The binder covers a mostly helical face of MobC, a plasmid mobilization relaxosome protein from Gammaproteobacteria. This surface is a long strip of leucines, isoleucines and valines, bordered by polar and charged side chains. An 87-residue minibinder lies along it, making contact through its third and fourth helices and the loop between them.

Target sequence: MEKKNNMLRVRFSDTEWERLQQLSKSAEMSMSELVRNHLNKVRVRNRTDEKKRVAMLNRINANLNMIARWVNTHKEAASAIEVVSHLIAIEQEIREISE

Starting binder: MNFIFDELDDEDEDEEFEEAEKEAKNKKNISPENYKIIMAVLPISEPIVRHIKRLYKDSSPETREYLIRFHRKFLRILLKLIKILAE

In silico complex, binder last:
């Protein structure tokens, strides 16, 4: 059991406060324990990370455009190996941002 | 099936892709070199769609709209690639 040595002060609206009290009673947990228990369930959207994600998707789109160019202009098997390389790069980059 | 994504509303492109994939796998007249390339392309492409779906779930409405357009573009290019290789 870890020591809880840090204090956080939070303001709630009257509606939020009433809801928290109701949950505390029904769960038979303190309000503090409820807040700590939900930390593992909270997904925090970082607006900076989402902008980075979109910027990375735009770069991946450049690789996709190279494949589109091949499809529209080149049709030989040797050029198609290059297309597979671009697909591998796309998969690796998009996997990295989706994790 | 793995390329279909109901939440993205790409039904027409997904149906065309499924038909082209089935035809390419069953076609006897594809060159051995092109067949090998098609069989390399499909397994790489499926995870890409899976990653797009994962990003979609965790994204704002604005980013979701971008992901829809990205997914559509990807499938259209992939469809044309497979059709050219299967000629």
């Amino acid at each position: 059991m870890e020591k809880k040595n840090n204090m956080l002060r939070v303001r709630f609206s009257d509606t939020e406060w009433e809801r928290l009290q109701q949950l505390s009673k029904s769960a038979e947990m303190s309000m503090s324990e409820l807040v700590r228990n939900h930390l593992n369930k909270v997904r925090v959207r970082n607006r900076t990370d989402e902008k980075k994600r979109v910027a990375m998707l735009n770069r991946i789109n450049a690789n996709l455009n190279m494949i589109a160019r091949w499809v529209n202009t080149h049709k030989e098997a040797a050029s198609a190996i290059e297309v597979v390389s671009h697909l591998i790069a796309i998969e690796q980059e998009i996997r990295e941002i989706s994790e | 099936m793995n390329f279909i994504f109901d939440e993205l509303d790409d039904e027409d492109e997904d149906e065309e892709f499924e038909e082209a994939e089935k035809e390419a796998k069953n076609k006897k007249n594809i060159s051995p070199e092109n067949y090998k390339i098609i069989m390399a392309v499909l397994p790489i492409s499926e995870p890409i769609v899976r990653h797009i779906k994962r990003l979609y779930k965790d994204s704002s409405p604005e980013t979701r709209e971008y992901l829809i357009r990205f997914h559509r573009k990807f499938l259209r290019i992939l469809l044309k690639l497979i059709k050219i290789l299967a000629e």

All structures and binding outcomes here are computational estimates, and none has been measured. Each round mutates the baseline, meaning the best design so far, and is compared with it.

## Round 1: Positions 33, 70 and 77

What does E33->R/F70->A/I77->V do to the starting binder?

Prediction: The variant is expected to be a much weaker binder, and no reliable complex emerges. In the baseline, F70 rests against target I60, N61 and L64, and I77 against target L64, I67 and A68, while E33 has no lasting contact. Losing the phenylalanine ring plausibly leaves a hole, but the three mutations cannot be judged separately.

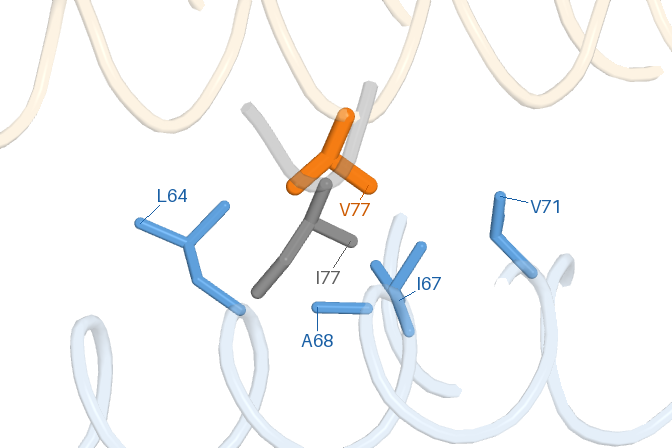
I77->V near target L64, I67, A68 and V71, with the old side chain gray, the new one orange and target residues blue. Dashes in these pictures mark polar contacts in a single prediction; the text counts only contacts that most of the models share.

## Round 2: Two leucines

How does I38->L/F70->L fare?

Prediction: Probably a weaker binder, so the baseline stays. Binder position 38 makes no consistent contact either way, and L70 reaches the same target residues as F70. Elsewhere, the binder loses S60's backbone hydrogen bond and T63's packing with target E50, along with L81's contact with target V83. Leucine may fill the ring's space less well, though the effect is uncertain and not isolated.

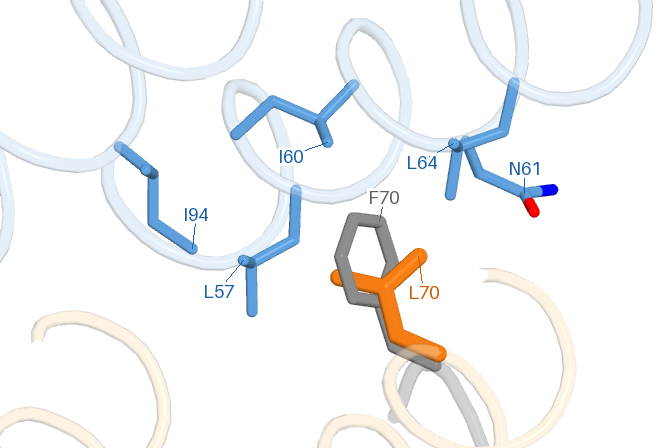
F70->L among target L57, I60, N61, L64 and I94.

## Round 3: The edge of helix 3

What about N34->L alone?

Prediction: Much weaker binding is expected, with no dependable placement on the target. The binder's N34 only grazes target A77, so its contacts do not explain a change this large.

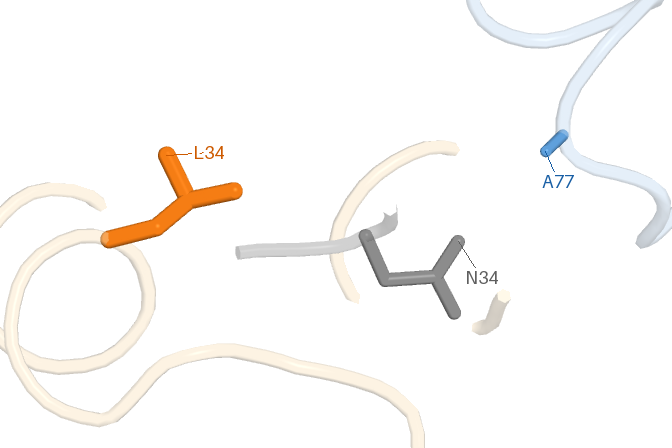
N34->L beside target A77, with the variant overlaid on the earlier design's pose.

## Round 4: Lysine in helix 4

Does the interface accept I77->K?

Prediction: This is expected to be a weaker binder, and its position on the target is uncertain. The binder's I77 sits on a nonpolar patch formed by target L64, I67 and A68. Lysine would bring a charge there, which is likely costly without a partner to replace the surrounding water.

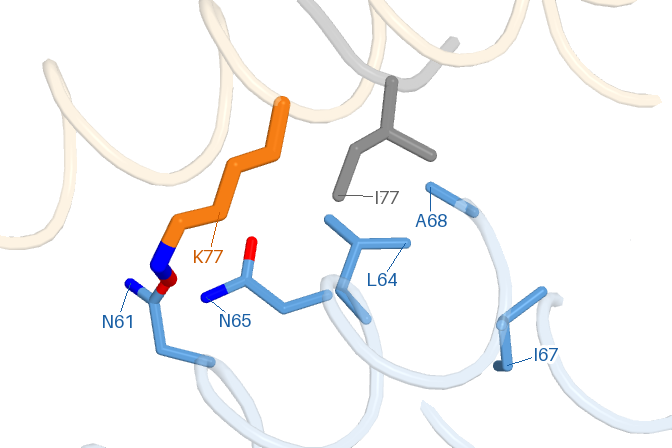
I77->K near target N61, L64, N65, I67 and A68.

## Round 5: The start of helix 4

What happens with E62->F?

Prediction: A stronger binder is expected, and F62 joins the baseline. The glutamate has no lasting target contact, whereas the ring brushes target V54. The gain comes even though binder S60 loses its backbone hydrogen bond to target E50 and binder T63 stops packing against it. A little nonpolar cover may help, as may removing a negative charge near E50.

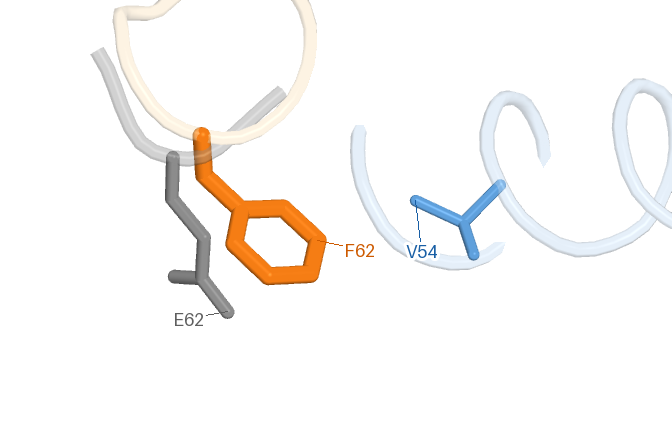
E62->F next to target V54.

## Round 6: Both ends of the interface

How does L55->F/I84->V compare?

Prediction: The pair is expected to weaken binding. The binder's L55 lies against target I94, I97 and S98, while F55 keeps only I97 and turns to R53 and L57. At the opposite end, V84 trades isoleucine's contacts with target V71 and K75 for H74. Binder F70 also loses target N61. Either the bulkier ring or the shorter valine could be spoiling the fit.

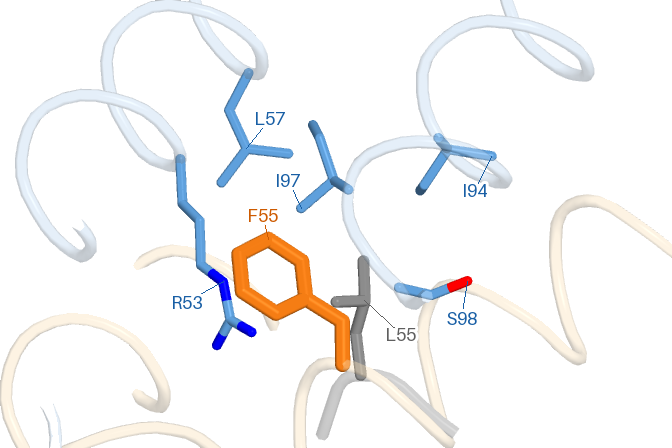
L55->F with target R53, L57, I94, I97 and S98.

## Round 7: A change of branching

Does I37->L make a difference?

Prediction: Yes, it is expected to give a weaker binder. Both side chains meet target A80, so the contacts offer no clear reason. Leucine has the same atoms as isoleucine but branches farther from the backbone, and that shape may suit this spot less well.

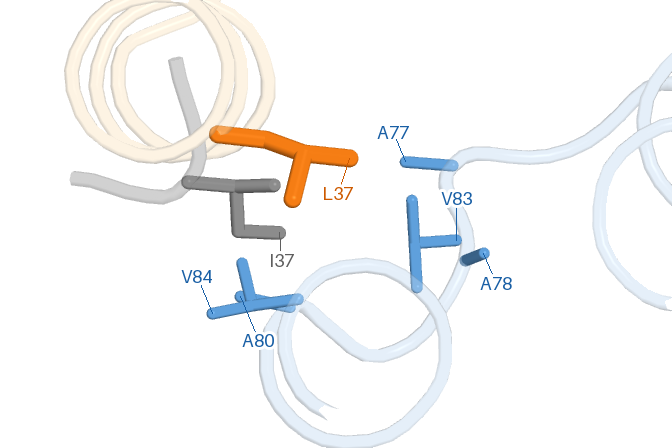
I37->L near target A77, A78, A80, V83 and V84.

## Round 8: A ring in helix 3

What follows from E33->F?

Prediction: Binding is expected to be weaker. The binder's E33 has no regular partner, while F33 settles against target A77 and I81, and binder L85 picks up target W70. These additions leave the loss unexplained, a reminder that more contact need not mean a better design.

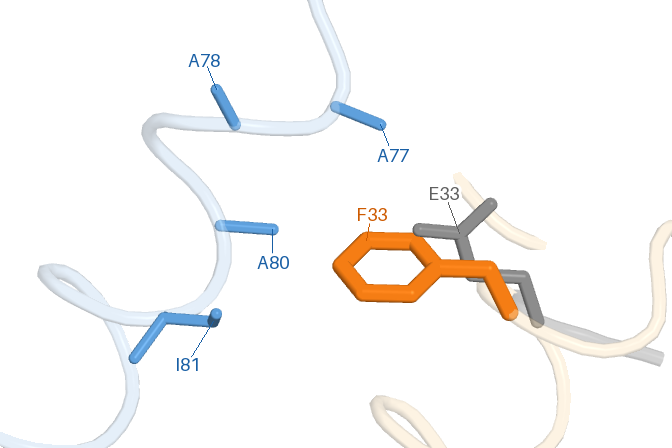
E33->F beside target A77, A78, A80 and I81.

## Round 9: Positions 43, 44 and 63

Where does P43->R/I44->L/T63->I lead?

Prediction: To an expected stronger binder, which becomes the baseline. Binder position 43 stays clear of the target, and L44 keeps isoleucine's contacts with target L87 and I88. I63 replaces threonine's hydrogen bond to target E50 with packing against E50 and L57, and binder F62 now rests more fully on target V54. Meanwhile, binder H51 loses its hydrogen bond to target E91, and binder L55 loses target I94.

Better nonpolar cover at the start of helix 4 could contribute. So could removing proline, which tends to disrupt helices, but no mutation can take sole credit.

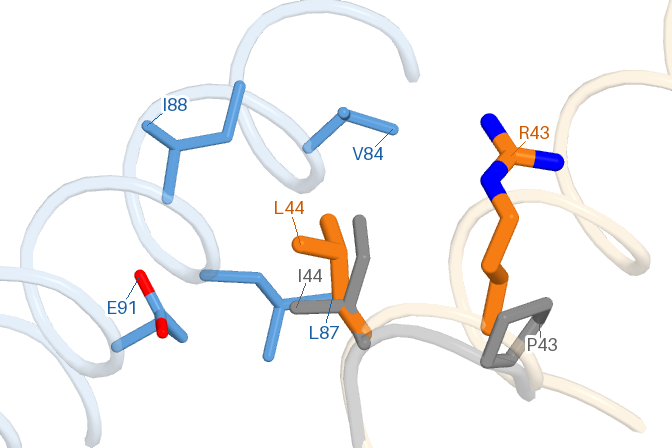
I44->L and P43->R near target V84, L87, I88 and E91.

## Round 10: The loop and helix 4

What is the effect of D58->S/F74->L?

Prediction: The result is expected to be a weaker binder. The binder's D58 forms salt bridges with target R43, R45 and R53. Serine keeps the backbone hydrogen bonds to R45 and R53 but cannot pair charges. Binder L74 retains target L64 and loses the ring's reach to L87.

Elsewhere, binder H51 switches its hydrogen bond from target S98 to E91, and binder L67 gains target L57. These shifts apparently fail to compensate, and either mutation could be responsible.

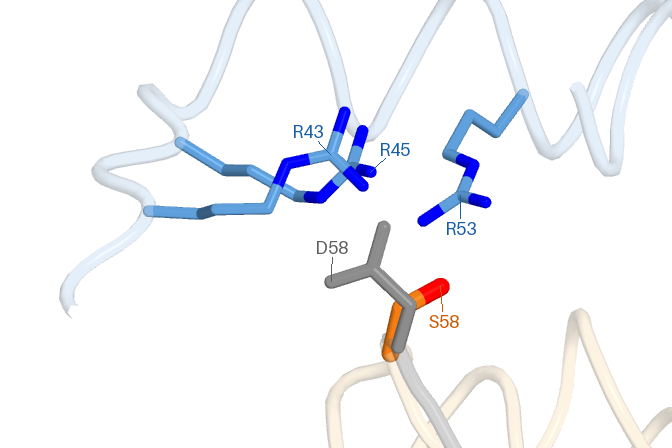
D58->S with target R43, R45 and R53.

## Round 11: Tyrosine in helix 3

How does the binder respond to H51->Y?

Prediction: It is expected to bind more weakly. The binder's H51 lies against target I94 and R95 and hydrogen-bonds to S98. Tyrosine keeps the packing and adds target E91, but the hydrogen bond disappears and binder P47 loses E91. Histidine's smaller ring seems better placed to combine packing with a polar contact.

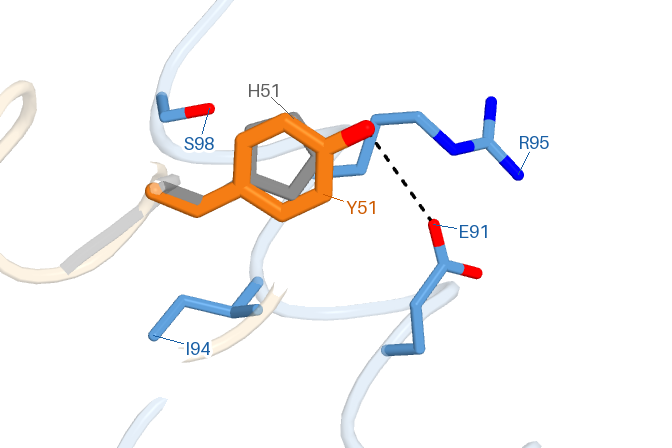
H51->Y among target E91, I94, R95 and S98.

## Round 12: Positions 58 and 84

What comes of D58->E/I84->Q?

Prediction: A weaker binder is expected. Binder E58 keeps the negative charge yet only skims target R45 and S98, without aspartate's salt bridges or backbone hydrogen bonds. This suggests that length matters as well as charge. Binder Q84 stays against target V71 and hydrogen-bonds to its backbone, but gives up W70 and H74. Binder L81 also loses target V83. Both sites may share the blame.

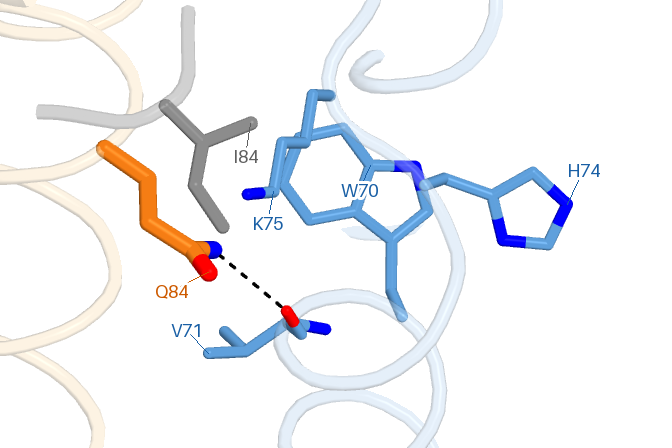
I84->Q near target W70, V71, H74 and K75.

## Round 13: One ring on each helix

What does H51->F/Y66->K bring?

Prediction: This variant is expected to be a far weaker binder, and no trustworthy bound arrangement is found. Phenylalanine cannot supply H51's hydrogen bond to target S98. The binder's Y66 covers target L57 and hydrogen-bonds to both that residue's backbone and target N58, a combined role that flexible lysine would probably struggle to fill.

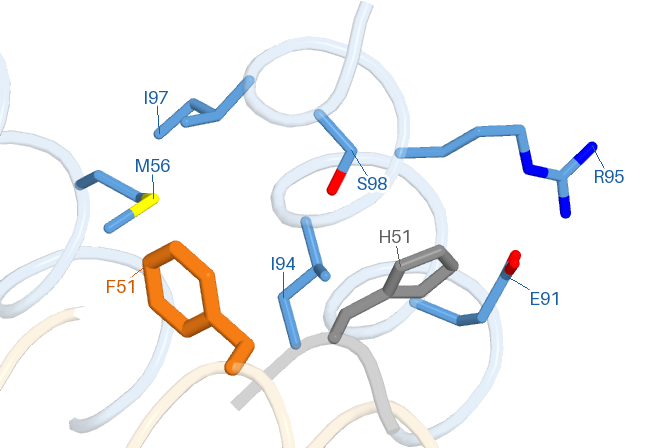
H51->F with target M56, E91, I94, R95, I97 and S98.

## Round 14: Positions 54, 60 and 84

How does R54->Q/S60->K/I84->W turn out?

Prediction: Far weaker binding is expected, and the complex cannot be modelled reliably. In the baseline, R54 lightly touches target S98, S60 hydrogen-bonds to target E50, and I84 fits against target W70, V71 and H74. Tryptophan might crowd that site, or lysine might disturb the loop, but the cause is unresolved.

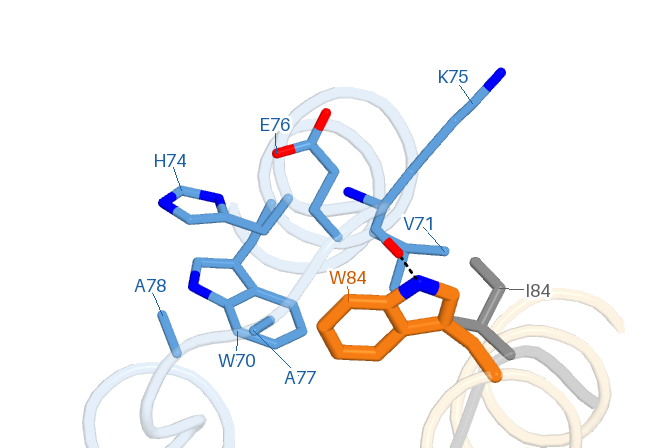
I84->W near target W70, V71, H74, K75 and A77.

## Round 15: Two valines

What does I77->V/L81->V change?

Prediction: The design is expected to be a stronger binder, and both valines enter the baseline. Binder V77 still meets target L64, I67 and A68, while binder V81 keeps target W70 and V83 and releases V71. With no new contacts to explain the gain, one possibility is that smaller side chains let helix 4 sit more comfortably. I77->V also appears in round 1, which suggests that the other mutations there drive the loss.

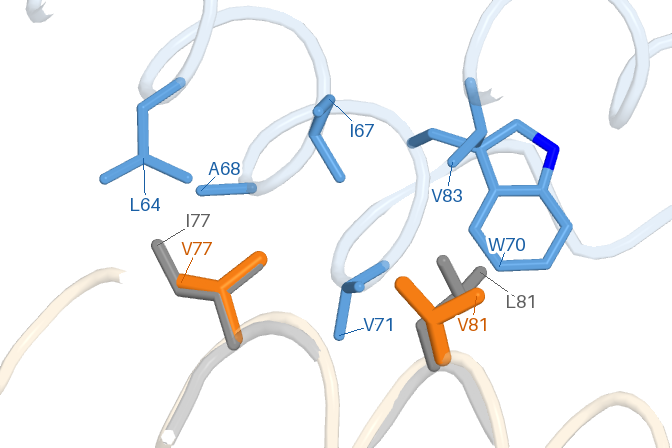
I77->V and L81->V against target L64, I67, A68, W70, V71 and V83.

## Round 16: Positions 47, 51 and 79

What is the outcome of P47->L/H51->F/L79->T?

Prediction: Expect a weaker binder, leaving the baseline unchanged. Binder L47 only grazes target E91, where proline sits firmly, and position 79 has no lasting contact either way. F51 keeps target I94 and R95 but lacks the hydrogen bond to S98, echoing round 11. Binder I52 also loses target I94, and binder L55 loses target S98.

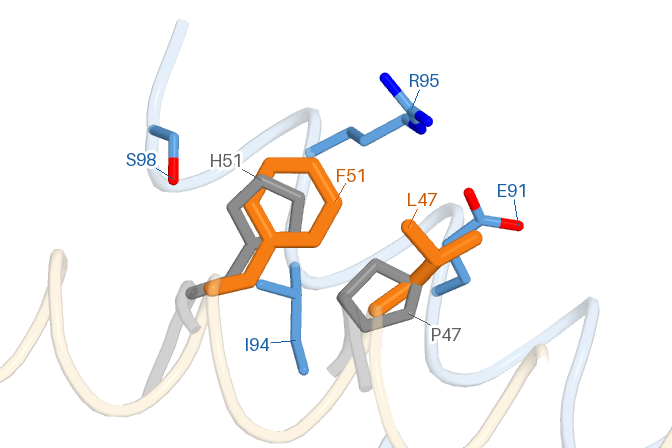
H51->F and P47->L beside target E91, I94, R95 and S98.

## What MobC asks of a binder

The best design comes from round 15 and carries P43->R/I44->L/E62->F/T63->I/I77->V/L81->V. It is expected to be a much stronger binder than the starting design.

Final binder: MNFIFDELDDEDEDEEFEEAEKEAKNKKNISPENYKIIMAVLRLSEPIVRHIKRLYKDSSPFIREYLIRFHRKFLRVLLKVIKILAE

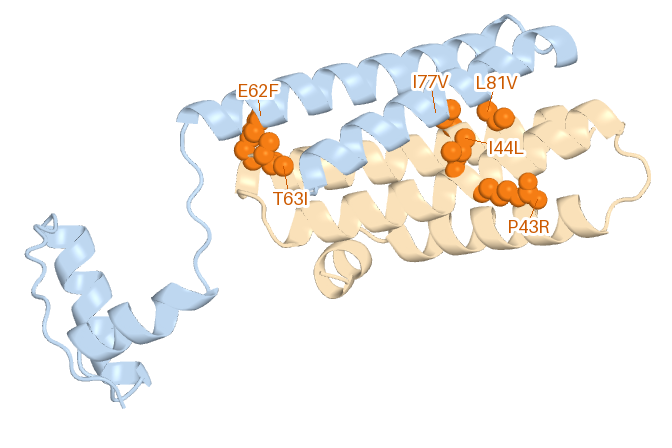
The whole final complex, with the target pale blue, the binder pale orange and side chains that differ from the start as orange spheres.

The predictions favor a nonpolar core with closely matched side chains. On binder helix 3, I37 meets target A80, L44 covers target L87 and I88, and L55 rests by target I97. On helix 4, F70 and F74 flank target L64, V77 sits by target I67 and A68, and V81 and I84 meet target W70. Nonpolar F62 and I63 extend the interface over target V54 and L57. Many of these preferences rest on combined mutations and remain tentative.

Around that core, the predictions favor keeping specific polar partners: binder H51 for target S98, D58 for the target's arginines, S60 for target E50, and Y66 for target L57 and N58.

They argue against a charge at binder position 77, larger rings at 51, and leucine at 34 or 37, and less directly against shrinking F70 or F74 or replacing I84. Added bulk depends on location: phenylalanine is predicted to strengthen binding at position 62 and weaken it at 33.